# Side-chain substitutions in a minibinder for an archease protein

The target is an archease domain-containing protein from Ignavibacteria.

Target sequence: MELRLLEHPADVGIEINASSLKEAFEAAARGMMSIIVEDLPPDGTKTPTHLIRSIEVDGIDGENLLVNWLSEVLYLYDAEKLITVRADITGFTATSLRAMLHLEQLHPAVHHPRLDVKAVTYHQIVAEVGETSARVRVFFDI

Starting minibinder: QRLLTFEEMAEALEETNGEDAEEFEEYAEALASAGITIRIYVPDDTDESEIARLAQAFLRFLESIAERRQ

In silico complex, binder last:
Amino acid sequence: MELRLLEHPADVGIEINASSLKEAFEAAARGMMSIIVEDLPPDGTKTPTHLIRSIEVDGIDGENLLVNWLSEVLYLYDAEKLITVRADITGFTATSLRAMLHLEQLHPAVHHPRLDVKAVTYHQIVAEVGETSARVRVFFDI
Amino acid sequence: QRLLTFEEMAEALEETNGEDAEEFEEYAEALASAGITIRIYVPDDTDESEIARLAQAFLRFLESIAERRQ
Repeated sequence: MELRLLEHPADVGIEINASSLKEAFEAAARGMMSIIVEDLPPDGTKTPTHLIRSIEVDGIDGENLLVNWLSEVLYLYDAEKLITVRADITGFTATSLRAMLHLEQLHPAVHHPRLDVKAVTYHQIVAEVGETSARVRVFFDI
Repeated sequence: QRLLTFEEMAEALEETNGEDAEEFEEYAEALASAGITIRIYVPDDTDESEIARLAQAFLRFLESIAERRQ
């Protein structure tokens, strides 16, 4: 019996400890994009295809917010072919965020795929706030 | 899943580009001094070529976080 086949394909995960949950969410978006695309431009690099977009994301708790956040970033890549090179979260509560996304149009001659991320998962999801630090952990189905 | 250790990543980077291995260690130390630590988890059966590609991704990720804080 192959009971684990559907739940055990290759997963990649990241865990980030930072000074705030906001910083951890920003870093997680960049981390996910680094898994997906080779040679992401450095933060603040201006290119002819650079775009800025504001988004709002809601969740029922921190973990759900994290998944919804990263899923929106993934959607922009999958559906709109936009690479998030930097995320500036400008408003952040326990159940919502607003961010300015610095985006680039995917160009196959410049941006080479590294790993195909199929979904952001709830596997071992963490979004915790301590007194002086915060921690996120998220796994991607690849 | 298993933790992809800093030692494994540094070794993979050294085999492709020794300057990358040095940068990796510098960025990791700088971020740790700022209270930022990052870990990567991979499938148990991840081969060496995939580890090398992920180590490069991780290096660029660390670089981006470190530059943002400057």

All structures and outcomes here are computed predictions, and none has been confirmed by experiment.

## Step 1: Q1F

Predicted affinity for the target is reduced after Q1F. Gln1, in a loop at the binder's N-terminus, hydrogen-bonds to target Asp11 and lies against Asp11 and Phe139. Phenylalanine touches both and also reaches target His123, but forms no hydrogen bond. A large nonpolar ring probably suits this partly polar site less well than an amide does. The starting design remains the running best.

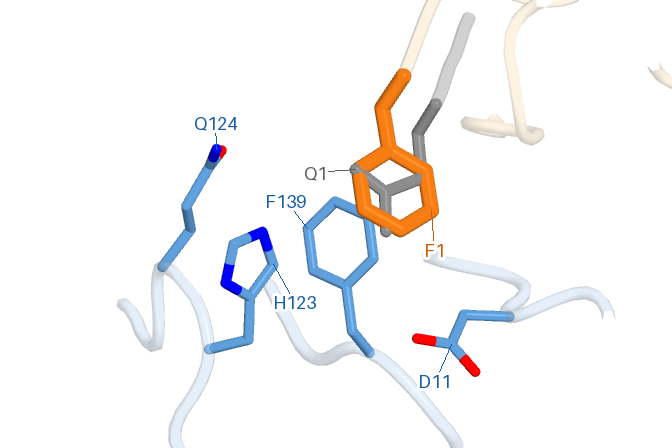
Q1F beside target Asp11, His123, Gln124 and Phe139, with the old side chain gray, the new one orange and target residues blue. Only one of the repeated predictions is pictured each time, with dashes for its possible hydrogen bonds; the description keeps to bonds found in a majority of the models.

## Step 2: P43Y

The P43Y variant, set against the running best, is a weaker binder in the prediction. Pro43, in the loop after the binder's first strand, rests on target Ala10 and Asp11. Tyrosine trades these contacts for packing against target Pro9 and a backbone hydrogen bond with Asp11, while binder Phe58 gains contact with target Ile35. The gains evidently do not compensate, perhaps because proline's rigid ring helps shape the loop. Pro43 stays.

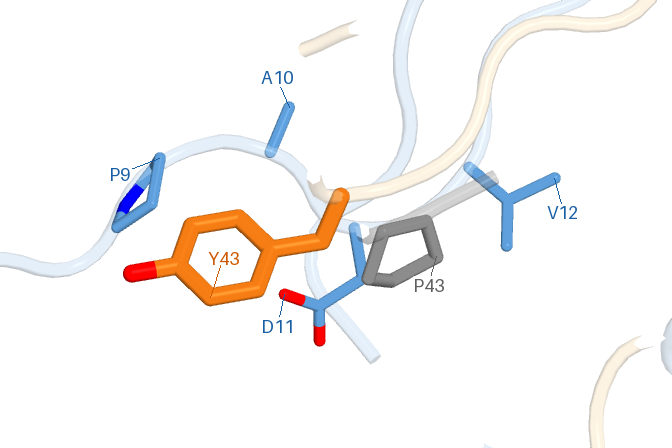
P43Y with target Pro9, Ala10, Asp11 and Val12.

## Step 3: R53M

With R53M in place, predicted binding rises sharply. Arg53, in the binder's third helix, makes only a hydrogen bond, involving the backbone, to Arg114 in a target loop. Methionine preserves that bond and adds packing against Arg114 and Leu115. Its flexible, nonpolar chain probably fits the leucine and the hydrocarbon portion of the arginine, and it also removes a positive charge from beside another. R53M becomes the running best.

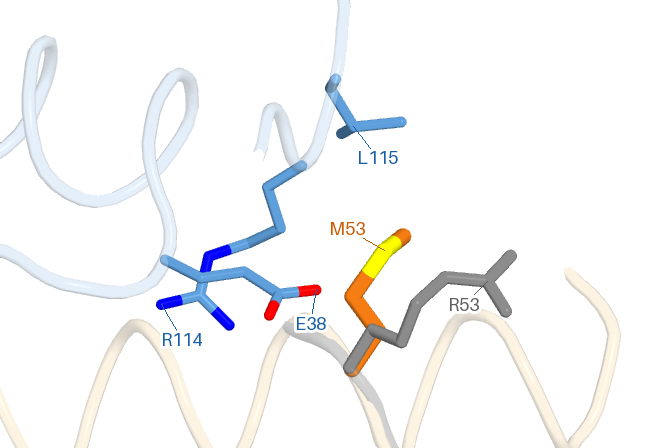
R53M with target Glu38, Arg114 and Leu115.

## Step 4: V42A

The V42A variant is predicted to be a weaker binder than the running best. Valine and alanine at this binder loop position both merely graze target Asp11. Elsewhere, binder Arg39 and Leu54 gain contact with target Glu15 and Val12, respectively, while binder Arg68 loses a salt bridge to target Asp43. The local contacts do not explain the decline, although valine may support the binder's own structure. Val42 is kept.

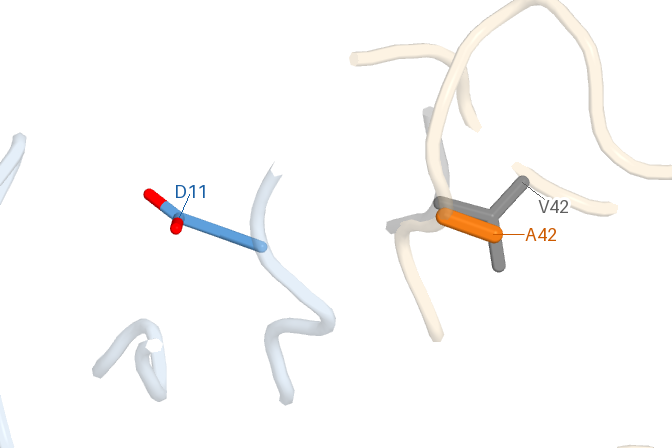
V42A beside target Asp11.

## Step 5: Y41N

Due to Y41N, the predicted interaction is severely undermined. Tyr41, in the binder's first strand, pairs through its backbone with target Gly13, covers Gly13 and Phe139, and hydrogen-bonds to Glu15. With asparagine, the binder can no longer be placed on the target with confidence, so no new contacts can be assigned. Glycine leaves an open patch on a strand, and a broad aromatic ring is probably needed to fill it. Tyr41 is retained.

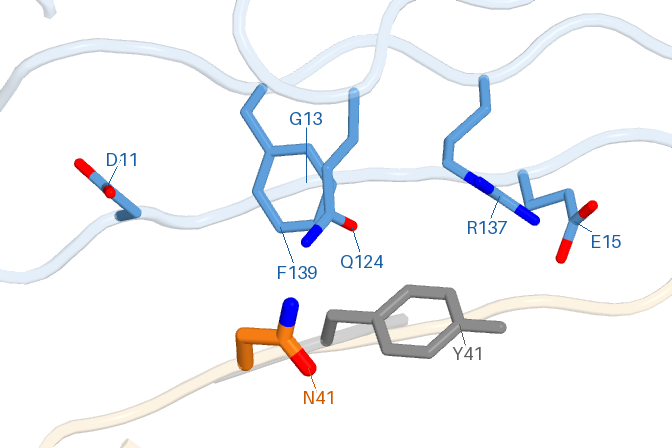
Y41N with target Asp11, Gly13, Glu15, Gln124, Arg137 and Phe139.

## Step 6: E50K

Computed affinity is essentially unchanged after E50K. Glu50, in the binder's third helix, has no persistent contact with the target, and lysine only brushes target Leu115. Binder Leu54 gains packing against target Val12 and Leu115 without evident benefit. Tolerance of a charge reversal suggests that position 50 lies outside the working interface. The substitution is not carried forward.

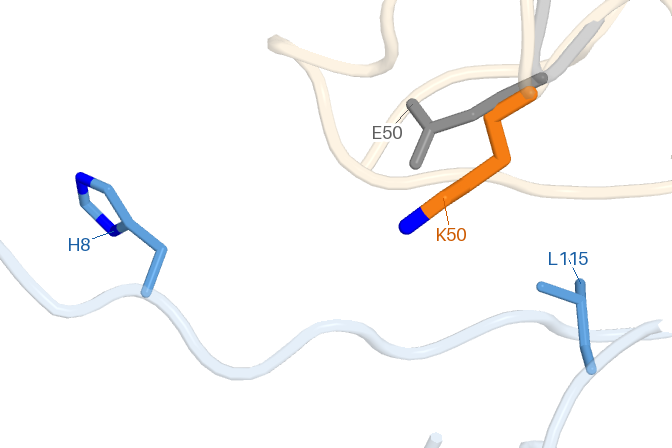
E50K with target His8 and Leu115.

## Step 7: Q1N

The Q1N variant, set against the running best, is modelled as an equivalent binder. In the running best, binder Gln1 hydrogen-bonds to target His123 and lies against Phe139. The shorter asparagine keeps the Phe139 contact and loses the bond. That particular bond therefore seems dispensable, at least when the side chain remains a modest polar amide. Gln1 stays.

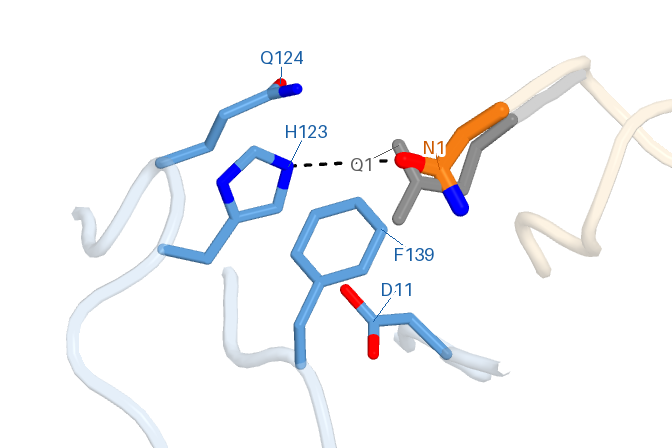
Q1N with target Asp11, His123, Gln124 and Phe139.

## Step 8: I40N

With I40N in place, predicted binding falls steeply. Ile40, in the binder's first strand, packs against target Ile14, whereas asparagine makes only glancing contact with Gly13 and Ile14. Binder Leu54 gains contact with target Val12, but this does not rescue the variant. The likely cost is twofold: hydrophobic packing is lost, and an amide that needs hydrogen-bond partners is placed in nonpolar surroundings. The substitution is discarded.

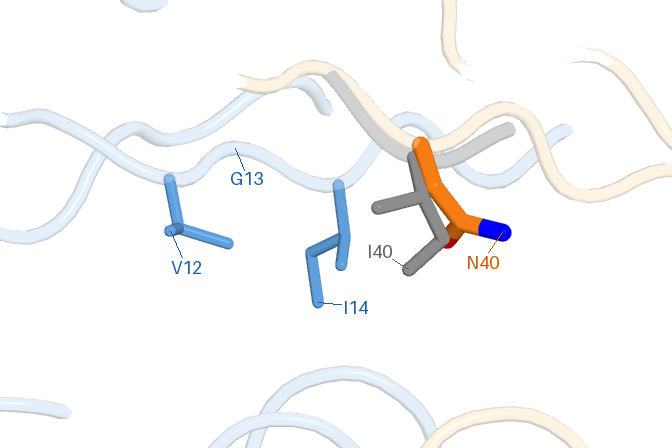
I40N with target Val12, Gly13 and Ile14.

## Step 9: M53L

The M53L variant is expected to bind more weakly than the running best. Leucine still packs against target Arg114 and Leu115, and binder Leu54 picks up target Val12, but the backbone hydrogen bond to Arg114 disappears. Nonpolar character alone thus seems insufficient. Unbranched methionine may settle against this target loop in a way that the shorter, branched leucine cannot. Met53 is kept.

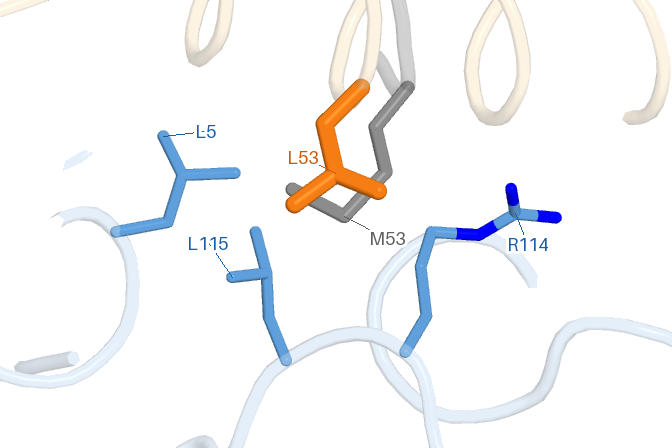
M53L with target Leu5, Arg114 and Leu115.

## Step 10: Q1L

Due to Q1L, the modelled interaction is greatly weakened. Leucine touches target Asp11 and Phe139 but gives up glutamine's hydrogen bond to His123. The binder's strand is also affected: Ile40 loses its packing against target Ile14, and Tyr41 its hydrogen bond to target Glu15. Since asparagine loses the His123 bond without penalty, these more distant losses may better explain the size of the drop. Gln1 is retained.

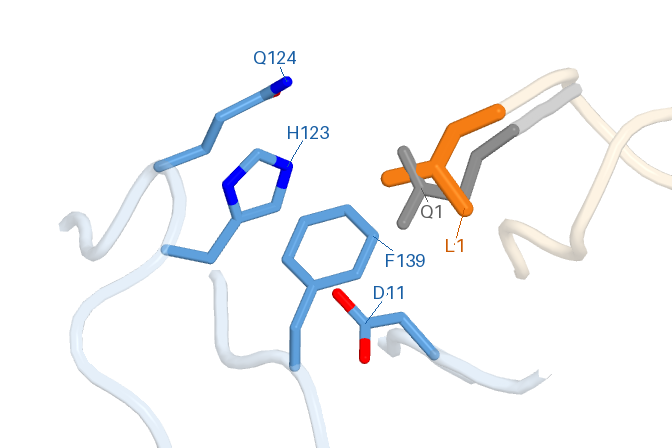
Q1L with target Asp11, His123, Gln124 and Phe139.

## Step 11: R69L

Predicted affinity after R69L is about the same. Arg69, at the end of the binder's third helix, forms a salt bridge with target Glu23 in the starting design but only skims it in the running best. Leucine makes no lasting contact, and binder Leu54 again meets target Val12. The charge pair appears too peripheral to contribute much. The running best keeps Arg69.

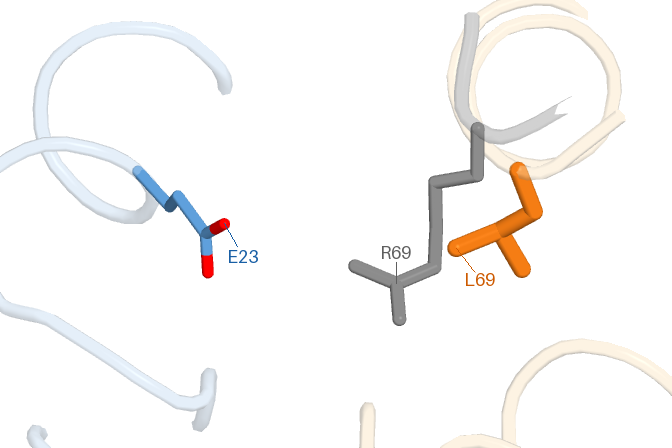
R69L beside target Glu23.

## Step 12: I36T

The I36T variant, set against the running best, is a weaker binder by prediction. Ile36, in the loop leading into the binder's first strand, packs against target Ala18. Threonine is also β-branched, but it is smaller and more polar, and it scarcely reaches target Asn17 and Ala18. The decline probably reflects the loss of a small hydrophobic contact at the end of the paired strands. Ile36 stays.

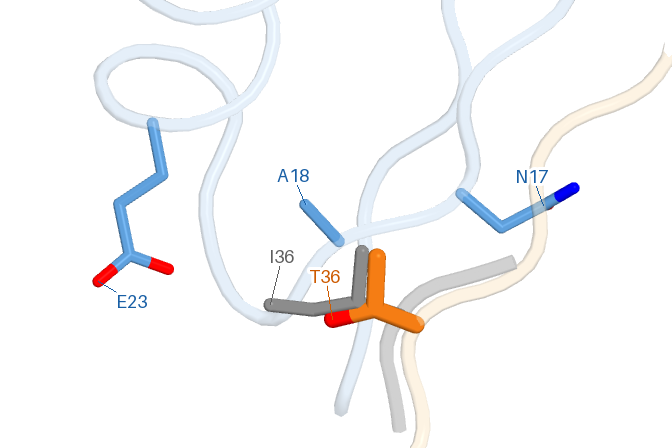
I36T with target Asn17, Ala18 and Glu23.

## Step 13: S64D

With S64D in place, computed binding falls sharply. Ser64, in the binder's third helix, touches and hydrogen-bonds to Arg30 in a target helix. Aspartate keeps the contact and forms a salt bridge with Arg30, which taken alone looks favorable. The contacts do not account for the result. Possibly the larger, charged group crowds the two helices or is costly to strip of water. The substitution is dropped.

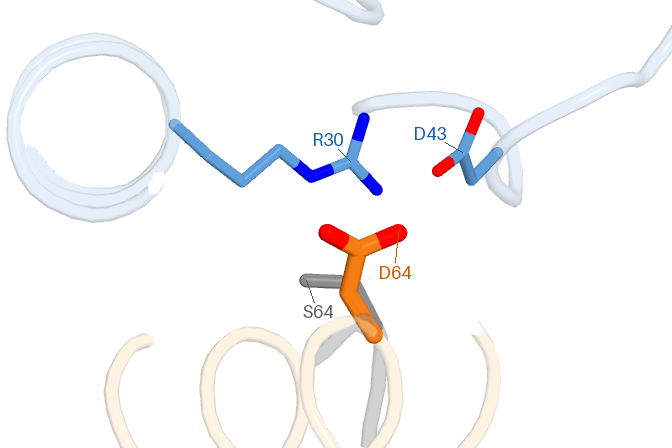
S64D with target Arg30 and Asp43.

## Step 14: Q1H

The Q1H variant is a weaker predicted binder than the running best. Histidine lies against target Asp11 and Phe139 without bonding to His123, and binder Leu54 gains contact with target Val12. Histidine is polar, so polarity alone does not appear to satisfy this site. Phenylalanine, leucine and histidine all fare worse than glutamine while asparagine matches it, which suggests a preference for an amide. Gln1 remains.

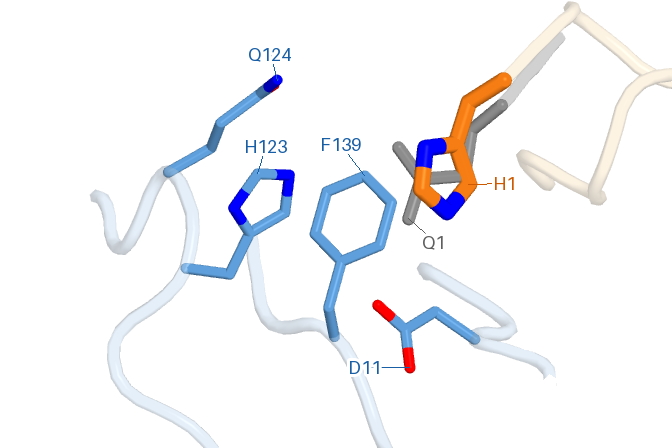
Q1H with target Asp11, His123, Gln124 and Phe139.

## Step 15: S64G

Due to S64G, the predicted interaction is reinforced. Glycine gives up serine's hydrogen bond to target Arg30 and has only faint contact with Arg30 and Pro42. Its neighbors in the helix gain, however. Binder Arg60 forms a backbone hydrogen bond to target Arg30, and binder Phe61 adds packing against target Ile14 and a backbone hydrogen bond to target Ser34. Binder Ile40 loses contact with target Ile14, and binder Arg68 loses its salt bridge to target Asp43.

Removing the side chain probably lets the helix seat more snugly, an inference consistent with the poor result for the larger aspartate. S64G joins R53M in the running best.

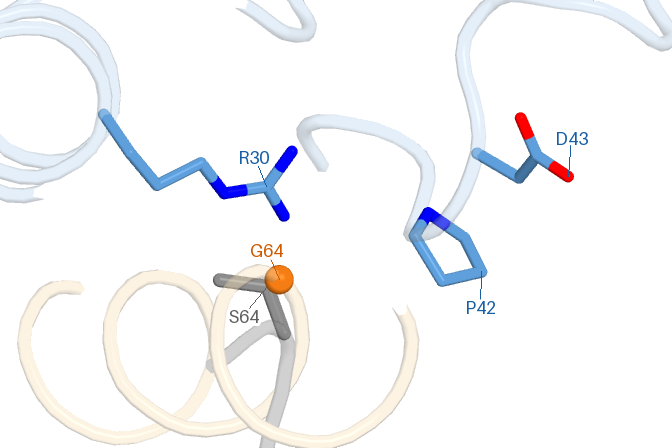
S64G with target Arg30, Pro42 and Asp43.

## Step 16: I40M

Predicted affinity is improved after I40M. In the running best, binder Ile40 now rests against target Val12. Methionine keeps this contact and extends to Ile35 in the target's helix. A longer, flexible side chain apparently fills more of the hydrophobic space between the target's strand and helix, in keeping with the heavy penalty for the short, polar asparagine. I40M is carried forward into the running best.

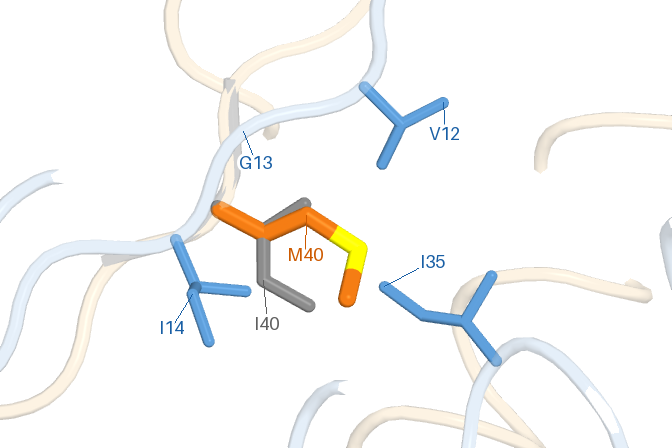
I40M with target Val12, Gly13, Ile14 and Ile35.

## Step 17: E50Q

The E50Q variant, set against the running best, is computed to be an equivalent binder. Neither glutamate nor glutamine holds a stable contact with the target. Negative, positive and neutral side chains have now given similar results at binder position 50, so charge there appears unimportant. Glu50 is kept.

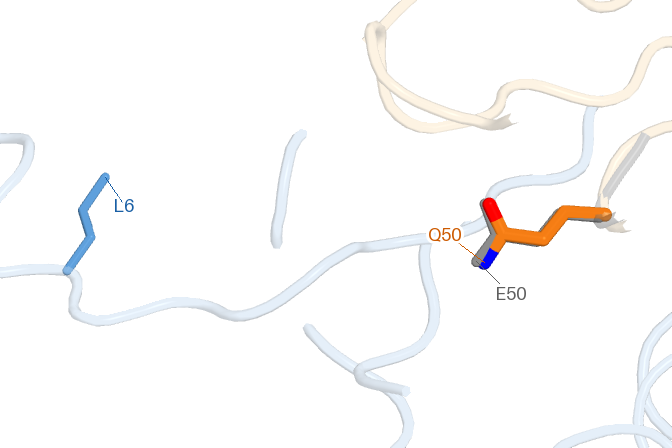
E50Q beside target Leu6.

## The final design and what the target favors

The best design overall is R53M+S64G+I40M. It is predicted to bind far better than the starting design, and its interface is modelled with confidence.

Final minibinder: QRLLTFEEMAEALEETNGEDAEEFEEYAEALASAGITIRMYVPDDTDESEIAMLAQAFLRFLEGIAERRQ

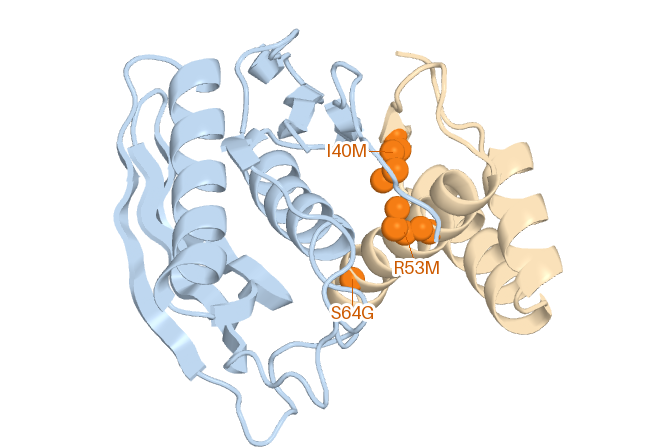
The whole final complex, with the target pale blue, the binder pale orange and the side chains that differ from the start as orange spheres.

The predictions favor a binder that pairs a strand with the target's strand and lays a helix alongside. Binder Thr37, Arg39 and Tyr41 form backbone hydrogen bonds with target Asn17, Glu15 and Gly13, respectively, and binder Ile38 packs against target Ile16. Position 41 appears to need a broad ring over target Gly13 and Phe139, and position 40 a long nonpolar chain reaching target Val12 and Ile35. In the flanking loops, Ile36, Val42 and Pro43 are each preferred to the one alternative tried.

In the binder's helix, the predictions favor methionine at position 53, against target Arg114 and Leu115, and glycine at position 64, opposite target Arg30. Binder Phe61 contacts target Ile14, Ile16, Ala27, Arg30 and Gly31, and binder Arg68 forms salt bridges with target Glu26 and Asp88, although neither position is tested by substitution. Binder position 1 does best with an amide, while positions 50 and 69 tolerate the changes tried.

The choices to avoid, by these predictions, are small polar residues at binder positions 36, 40 and 41, rings or leucine at position 1, arginine or leucine at position 53, and aspartate at position 64. Close, mostly nonpolar fit seems to count for more on this surface than an added salt bridge.